The antibody covers a glycine-rich loop and the helices beside it on a DUF6966 domain-containing protein from Alteromonadales. The loop offers backbone groups for hydrogen bonding, a methionine, an asparagine and an aspartate, while the helices add aromatic and charged side chains.

Target: MFDDMLSEMIELLKKSGNEHWTNWFQIAYDFNQSGKASESYRKVLGAYGGMGSFNDVFWNLPETEFARLEYLKGEIWNYAKANV

Starting antibody Fv: VH: EVQLVESGPALVKPTQTLTLTCSFSGFSLSTSGVGVSWIRQPPGKALEWLALIYYYGGSDYITYSSSLKTRLTISKDTSKSQVVLTMTNMDPVDTATYYCARTGGDKYPTGSPLDLWGRGTLVTVSS VL: QPVLTQPPSASGTPGQRVTISCSGSSSLIRRSYISWYQQVPGTAPKLLIYGNNKRASGVPDRFSGSKSATSASLAISGLQSEDEADYYCAALDRSGNRRYVFGGGTKLTVL

The two are predicted to dock like this:
Amino acid sequence: MFDDMLSEMIELLKKSGNEHWTNWFQIAYDFNQSGKASESYRKVLGAYGGMGSFNDVFWNLPETEFARLEYLKGEIWNYAKANV
Amino acid sequence: EVQLVESGPALVKPTQTLTLTCSFSGFSLSTSGVGVSWIRQPPGKALEWLALIYYYGGSDYITYSSSLKTRLTISKDTSKSQVVLTMTNMDPVDTATYYCARTGGDKYPTGSPLDLWGRGTLVTVSS
Amino acid sequence: QPVLTQPPSASGTPGQRVTISCSGSSSLIRRSYISWYQQVPGTAPKLLIYGNNKRASGVPDRFSGSKSATSASLAISGLQSEDEADYYCAALDRSGNRRYVFGGGTKLTVL
Repeated sequence: MFDDMLSEMIELLKKSGNEHWTNWFQIAYDFNQSGKASESYRKVLGAYGGMGSFNDVFWNLPETEFARLEYLKGEIWNYAKANV
Repeated sequence: EVQLVESGPALVKPTQTLTLTCSFSGFSLSTSGVGVSWIRQPPGKALEWLALIYYYGGSDYITYSSSLKTRLTISKDTSKSQVVLTMTNMDPVDTATYYCARTGGDKYPTGSPLDLWGRGTLVTVSS
Repeated sequence: QPVLTQPPSASGTPGQRVTISCSGSSSLIRRSYISWYQQVPGTAPKLLIYGNNKRASGVPDRFSGSKSATSASLAISGLQSEDEADYYCAALDRSGNRRYVFGGGTKLTVL
């Protein structure tokens, strides 16, 4: 569930060409896959750092994929916030 | 408790320069992702965004309303917990209530809204 | 200069659902996060909706926001007399340098 959402969002981030946030969430995913769930949640939440952070990035993606990324962004935050 | 309070002159003559100060407490402009905007509202009219200063990743970022850019300067003094707006060449059409408002104080997963506003200060521009 | 357009007024009776629109170019709407503000006369604006459709803390669930390709909407269900106020949409333009754009405001009257 959480790892599936992360994996899907990482693929959309790659397609958008945003290397910085792609690498950021890859690290969070790797923490999750190595059984370091708390580290994964904290890494995820660190991306949502107010103005200028992951919060406000405009994605270079077609409309449907743009909307999907925005949905996953919200759901991933909800999950990490609830479990950290 | 988080608060913002606007201060400045109640009356300004045409052509004069307006200086407004936003004094705030309960947050810092040294916190990444935190910013302050100025917004004005002429009596009975709509809100108009003027300027933004925010801090992210070790740097300050400033933006201005495109129509008023040549007349506006925004700055901050982090040690005094203040943001200052200067607006040159005031005209009677600039009569308005001026607000400062915070953005990015708490983390938001989608968006950076103006989540806390000062009460505003009325500035009248009259000969 | 980007523009957000709202109807100047809206009205409803207690218990009804009202919707306030906020229109802009598809480019502006797509690239922006929309927020909504309530302004009771004589007071500062108060955040209602952020991130297109998320309620701010303390905002009743009868307030909701949505966004489509060229517009955003604020809906108020179960209309109450205290909902009589001015309502503003704002766009946080995410392209390049961050900036806000406000709509012209809508005066909501509860009949």

All structures and binding effects here come from calculation rather than experiment. Numbering runs sequentially along each chain. Antibody residues are labelled heavy or light, and unlabelled ones belong to the target. Each mutant is made from, and compared with, the best sequence so far, the working design.

The first mutant swaps heavy tyrosine 56 to phenylalanine and light arginine 98 to tyrosine, and predicted binding is much weaker. Heavy Tyr56, in CDR-H2, lies against Gly52 and Ser53, while light Arg98, in CDR-L3, touches Met51 and hydrogen-bonds to the Asp56 backbone. Removing a positive charge beside that aspartate may hurt, but the mutant has no reliable pose to inspect.

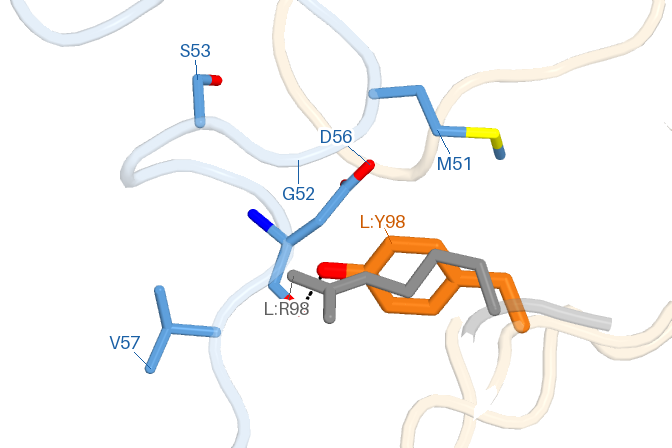
Light arginine 98 to tyrosine near Met51 and Asp56, with the old side chain gray, the new one orange and target residues blue. Only one of the repeated predictions is pictured each time, with dashes for its possible hydrogen bonds; the text counts only contacts that most of the models share.

Heavy tyrosine 56 to proline with heavy lysine 107 to leucine underperforms badly in silico. The proline only grazes Met51, giving up the ring's packing on Gly52 and Ser53. In CDR-H3, the leucine replaces a residue with no stable contact but merely brushes Trp77, probably too little to compensate.

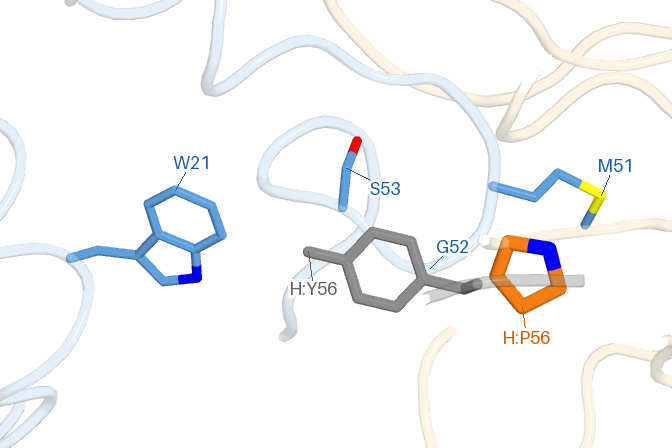
Heavy tyrosine 56 to proline, with Met51, Gly52 and Ser53.

Swapping heavy glycine 33 to asparagine and heavy glycine 111 to arginine gives a far inferior score. These glycines, in CDR-H1 and CDR-H3, hydrogen-bond through their backbones to Met51 and Asn55 respectively. Such close approaches may leave little room for side chains, though no dependable pose emerges.

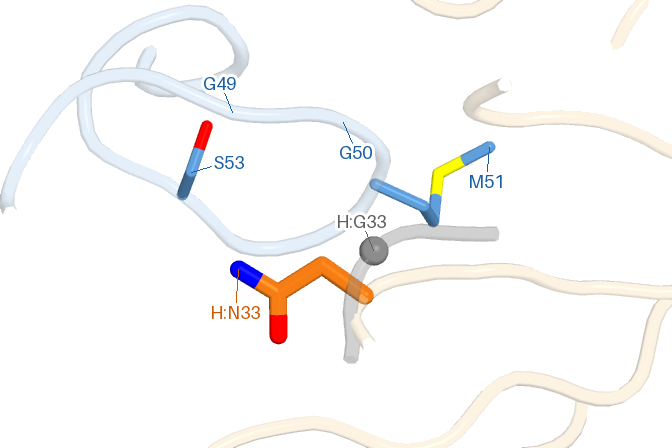
Heavy glycine 33 to asparagine beside Gly50 and Met51.

With light arginine 30 to glycine and light arginine 94 to tyrosine, predicted binding falls sharply. In CDR-L1, light Arg30 loses its hydrogen bond to the Leu61 backbone. In CDR-L3, light Arg94 bonds to the Val57 backbone and forms a salt bridge with Glu70, despite the like charge of nearby Lys73. The neutral tyrosine does neither and only rests against Asp56.

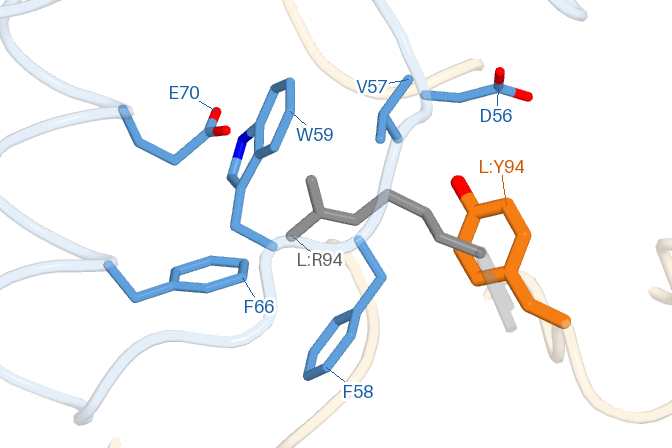
Light arginine 94 to tyrosine among Asp56, Val57 and Glu70.

Heavy glycine 111 to alanine plus light arginine 30 to lysine is also far inferior by the score. No trustworthy pose is found. The lysine preserves the charge, and I suspect even a methyl group crowds the backbone approach to Asn55, but the swaps cannot be separated.

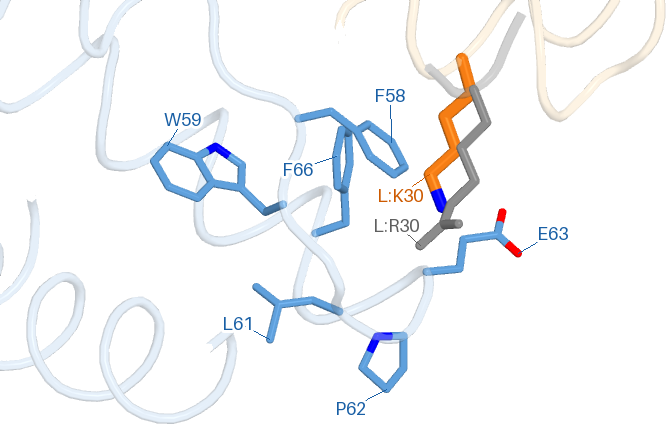
Light arginine 30 to lysine near Phe58 and Leu61.

Heavy serine 112 to isoleucine, paired with light arginine 94 to leucine, greatly weakens predicted binding. Heavy Ser112, in CDR-H3, touches Met51 and hydrogen-bonds to Asp56. Hydrocarbon side chains can replace neither that bond nor the arginine's bridge to Glu70, which may be why the complex cannot be placed with confidence.

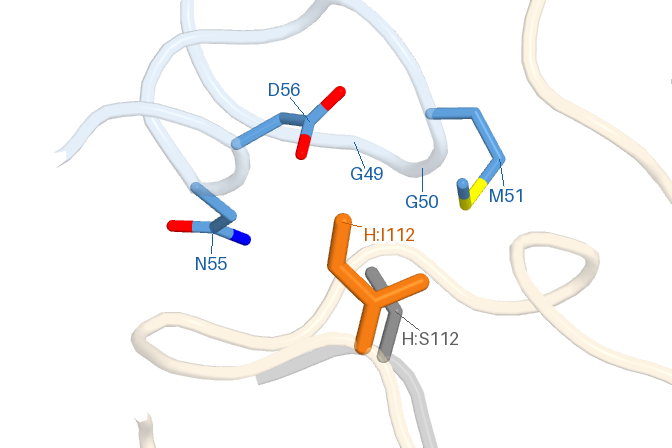
Heavy serine 112 to isoleucine near Met51 and Asp56.

The mutant with heavy proline 109 to valine and light leucine 92 to valine underperforms by a wide margin in silico. The CDR-H3 proline nestles against Tyr48 and Trp77, whereas its replacement meets Gly50, and neighbouring heavy residues lose hold of Asn55, Lys73 and Met51. The proline ring may therefore help shape the loop. In CDR-L3, the shorter valine hardly reaches Met51, which the leucine covers.

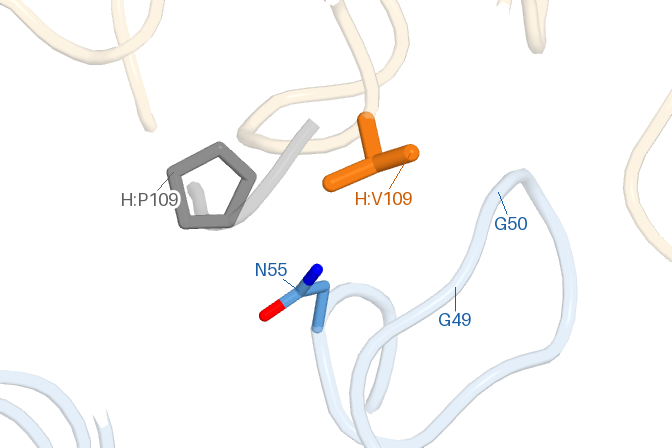
Heavy proline 109 to valine near Gly50 and Asn55, with the old binder laid onto the new pose.

Heavy serine 112 to proline with light arginine 30 to tyrosine is inferior by the score. The tyrosine trades the Leu61 bond for one to the Glu63 backbone and packs against Glu63 and Ala67. The proline keeps Met51 but has no hydroxyl for Asp56, and light Tyr33 lets go of the Asn55 backbone. The losses apparently outweigh the new packing.

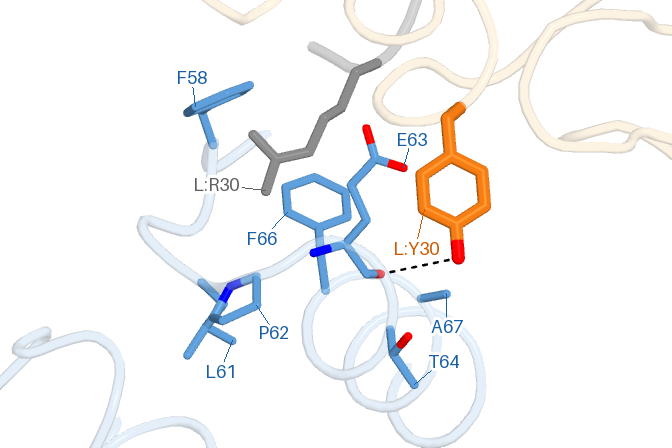
Light arginine 30 to tyrosine near Leu61, Glu63 and Ala67.

When heavy proline 109 to valine is combined with light tyrosine 33 to methionine, predicted binding is far weaker. Light Tyr33, in CDR-L1, hydrogen-bonds to Glu70, Lys73 and the Asn55 backbone, a network methionine is ill equipped to keep. The pose is uncertain, and the valine may share the blame.

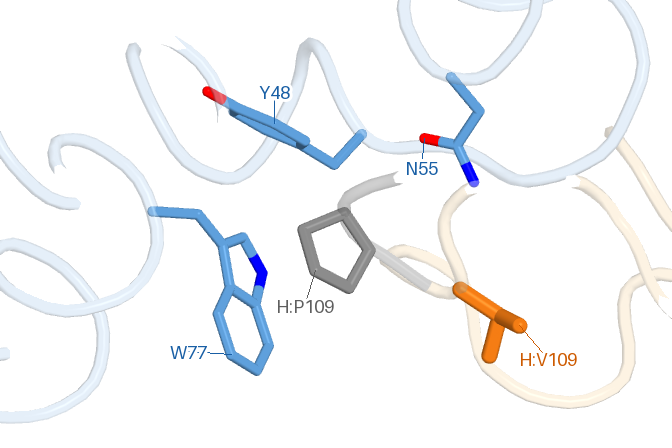
Heavy proline 109 to valine by Tyr48 and Trp77, with the variant laid onto the earlier design's pose.

Heavy serine 32 to glycine alongside heavy serine 112 to proline underperforms in silico. The CDR-H1 position skims Gly49 either way. The proline sits against Gly50, Met51 and Asn55 but again forfeits the Asp56 hydrogen bond, a plausible cost shared by both mutants carrying it.

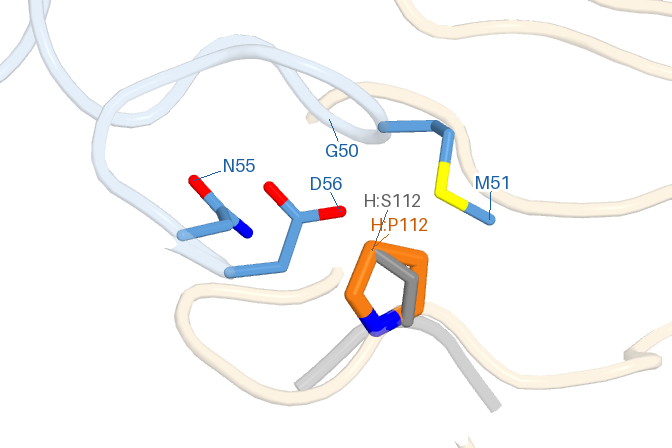
Heavy serine 112 to proline among Gly50, Met51, Asn55 and Asp56.

Heavy tyrosine 108 to histidine and light arginine 94 to histidine together give a much inferior score. The CDR-H3 position loses its backbone bond to Asn55. Light His94 reaches Asp56 and Phe58 but, being shorter and mostly neutral, makes no bridge to Glu70. The antibody shifts, and CDR-H3 comes away from Tyr48, Lys73 and Trp77.

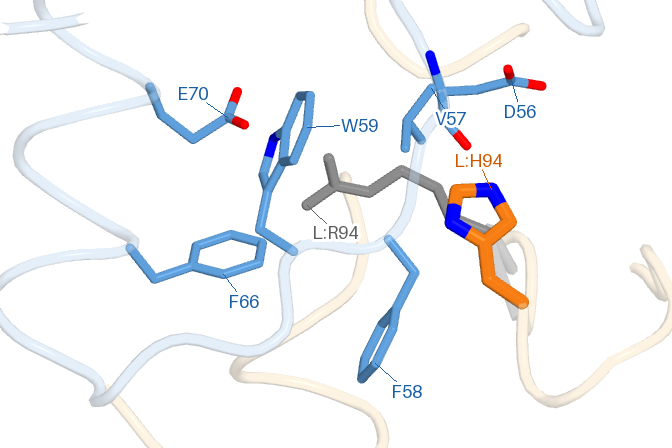
Light arginine 94 to histidine near Asp56, Phe58 and Glu70.

Predicted binding is weaker with heavy tyrosine 54 to histidine and heavy tyrosine 56 to arginine, both in CDR-H2. The histidine retains the packing on Met51. The arginine still covers Gly52 and Ser53 and adds bonds to the Gly49 and Met51 backbone. Heavy Ser112 loses its bond to Asp56, but otherwise the contacts offer little explanation.

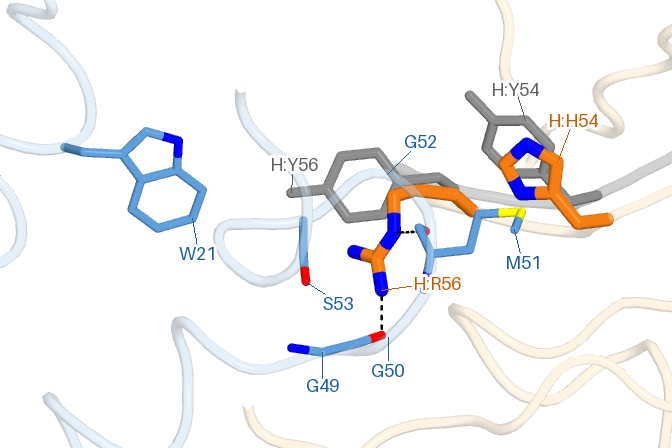
Heavy tyrosine 54 to histidine and tyrosine 56 to arginine around Gly49, Met51 and Ser53.

Heavy threonine 110 to phenylalanine with light arginine 98 to lysine outperforms the working design in silico. Where the CDR-H3 threonine touches only Lys73, the ring extends across Gly74 to Trp77, plausibly exploiting the flat patch a glycine leaves on a helix. The lysine stays against Met51 and exchanges a backbone bond for a salt bridge with Asp56. Either could be responsible, and both swaps enter the working design.

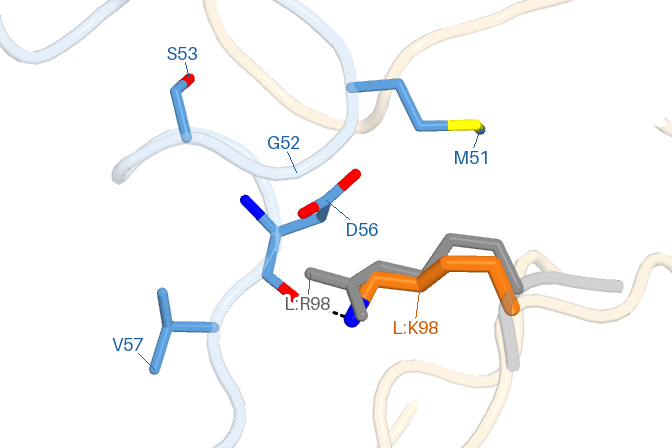
Light arginine 98 to lysine beside Met51 and Asp56.

Heavy tyrosine 54 to asparagine plus heavy tyrosine 56 to phenylalanine is superior by the score. The asparagine keeps touching Met51, and its small amide bonds to the Gly49 and Met51 backbone. The phenylalanine, free of the hydroxyl, settles against Trp21, Ala47, Gly49 and Ser53. Heavy Tyr61 joins in on Met51 as heavy Gly33 and Thr103 leave it. Both swaps are kept. The same phenylalanine was in the first mutant, so its effect depends on its company, or light Tyr98 was the problem there.

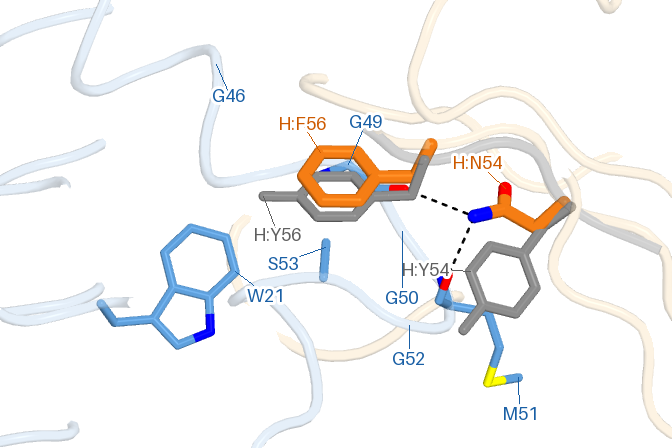
Heavy tyrosine 54 to asparagine and tyrosine 56 to phenylalanine near Trp21, Gly49 and Met51, with the old binder laid onto the new pose.

Heavy tyrosine 108 to phenylalanine and heavy proline 109 to leucine make predicted binding much weaker. Both new side chains pack against Tyr48 and Trp77, but the backbone bond from heavy 108 to Asn55 disappears. The pose moves, pulling heavy Phe110 off Lys73 and Gly74. Extra hydrophobic contact seems a poor trade for the original loop geometry.

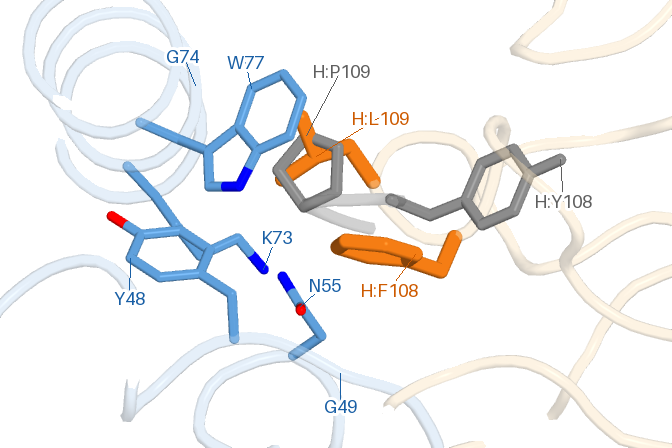
Heavy tyrosine 108 to phenylalanine and proline 109 to leucine by Tyr48, Asn55 and Trp77.

Heavy tyrosine 55 to asparagine with light tyrosine 33 to tryptophan underperforms severely in silico. The CDR-H2 position gives up only a glancing touch on Gly49, though neighbouring heavy Asn54 also loses its bond there. The tryptophan reaches Asp56 and the Asn55 backbone but abandons Glu70 and Lys73, probably because it lacks a hydroxyl that both donates and accepts hydrogen bonds.

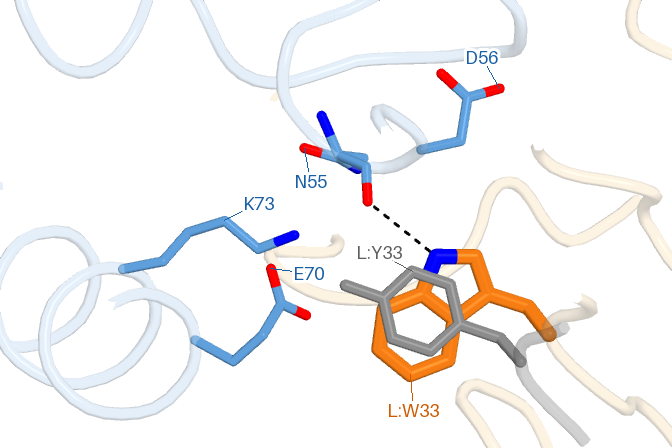
Light tyrosine 33 to tryptophan among Asn55, Asp56, Glu70 and Lys73.

The score is far inferior for heavy proline 109 to serine with heavy glycine 111 to arginine. The serine's backbone bonds to Asn55, but the packing on Tyr48 and Trp77 is gone. The arginine just brushes Gly74, and both it and heavy Tyr108 lose their Asn55 bonds, consistent with this stretch needing its proline and glycine.

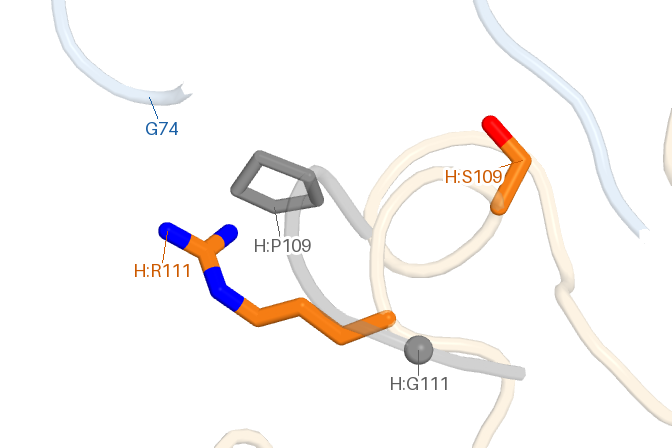
Heavy proline 109 to serine and glycine 111 to arginine near Gly74, with the old binder laid onto the new pose.

Heavy serine 59 to lysine with heavy aspartate 106 to tyrosine strengthens predicted binding, and both swaps are kept. The CDR-H2 position makes no lasting contact before or after. The CDR-H3 position exchanges a backbone bond to Lys81 for faint contacts with Tyr48, Gly49 and Trp77, while Met51 gains heavy Thr63 and loses light Leu92 and Tyr100. The contacts do not clearly explain the gain, though a more positive antibody might suit this acidic target.

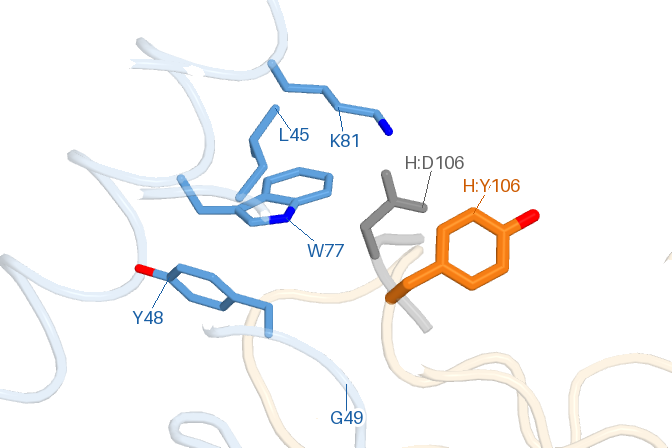
Heavy aspartate 106 to tyrosine near Tyr48, Trp77 and Lys81.

This working design is the best overall, with a confidently modelled interface and far stronger predicted binding than the start. It carries heavy Asn54, Phe56, Lys59, Tyr106 and Phe110, and light Lys98.

Final antibody Fv: VH: EVQLVESGPALVKPTQTLTLTCSFSGFSLSTSGVGVSWIRQPPGKALEWLALINYFGGKDYITYSSSLKTRLTISKDTSKSQVVLTMTNMDPVDTATYYCARTGGYKYPFGSPLDLWGRGTLVTVSS VL: QPVLTQPPSASGTPGQRVTISCSGSSSLIRRSYISWYQQVPGTAPKLLIYGNNKRASGVPDRFSGSKSATSASLAISGLQSEDEADYYCAALDRSGNKRYVFGGGTKLTVL

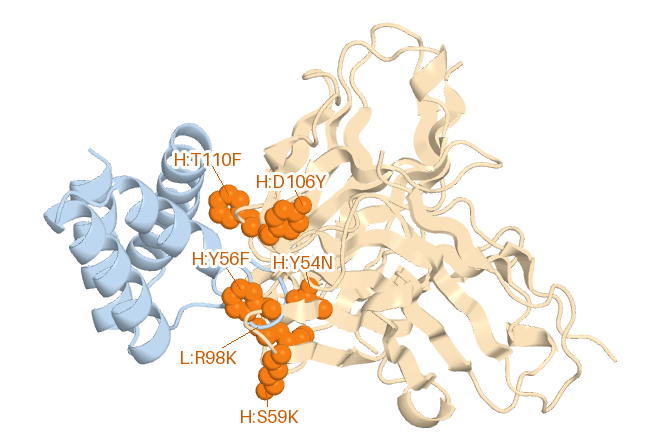
The whole final complex, with the target pale blue, the antibody pale orange and side chains that differ from the start as orange spheres.

The predictions favor a binder that surrounds Met51 and hydrogen-bonds to the loop around it. That means a small amide at heavy 54 for the Gly49 and Met51 backbone, a nonpolar ring at heavy 56 toward Trp21 and Ala47, and a CDR-H3 backbone close to Asn55. On the helices, they favor heavy Pro109 against Tyr48 and Trp77, and an aromatic ring at heavy 110 over Lys73 and Gly74. The charged patch suits lysine at light 98 for Asp56, arginine at light 94 for Glu70, and tyrosine at light 33 between Glu70 and Lys73.

They disfavor replacing heavy Pro109, adding a side chain at heavy 111, removing the hydroxyl of heavy Ser112, and trading the light chain's polar anchors for hydrophobic bulk. Since every swap came with a partner, each preference for a single position remains an inference.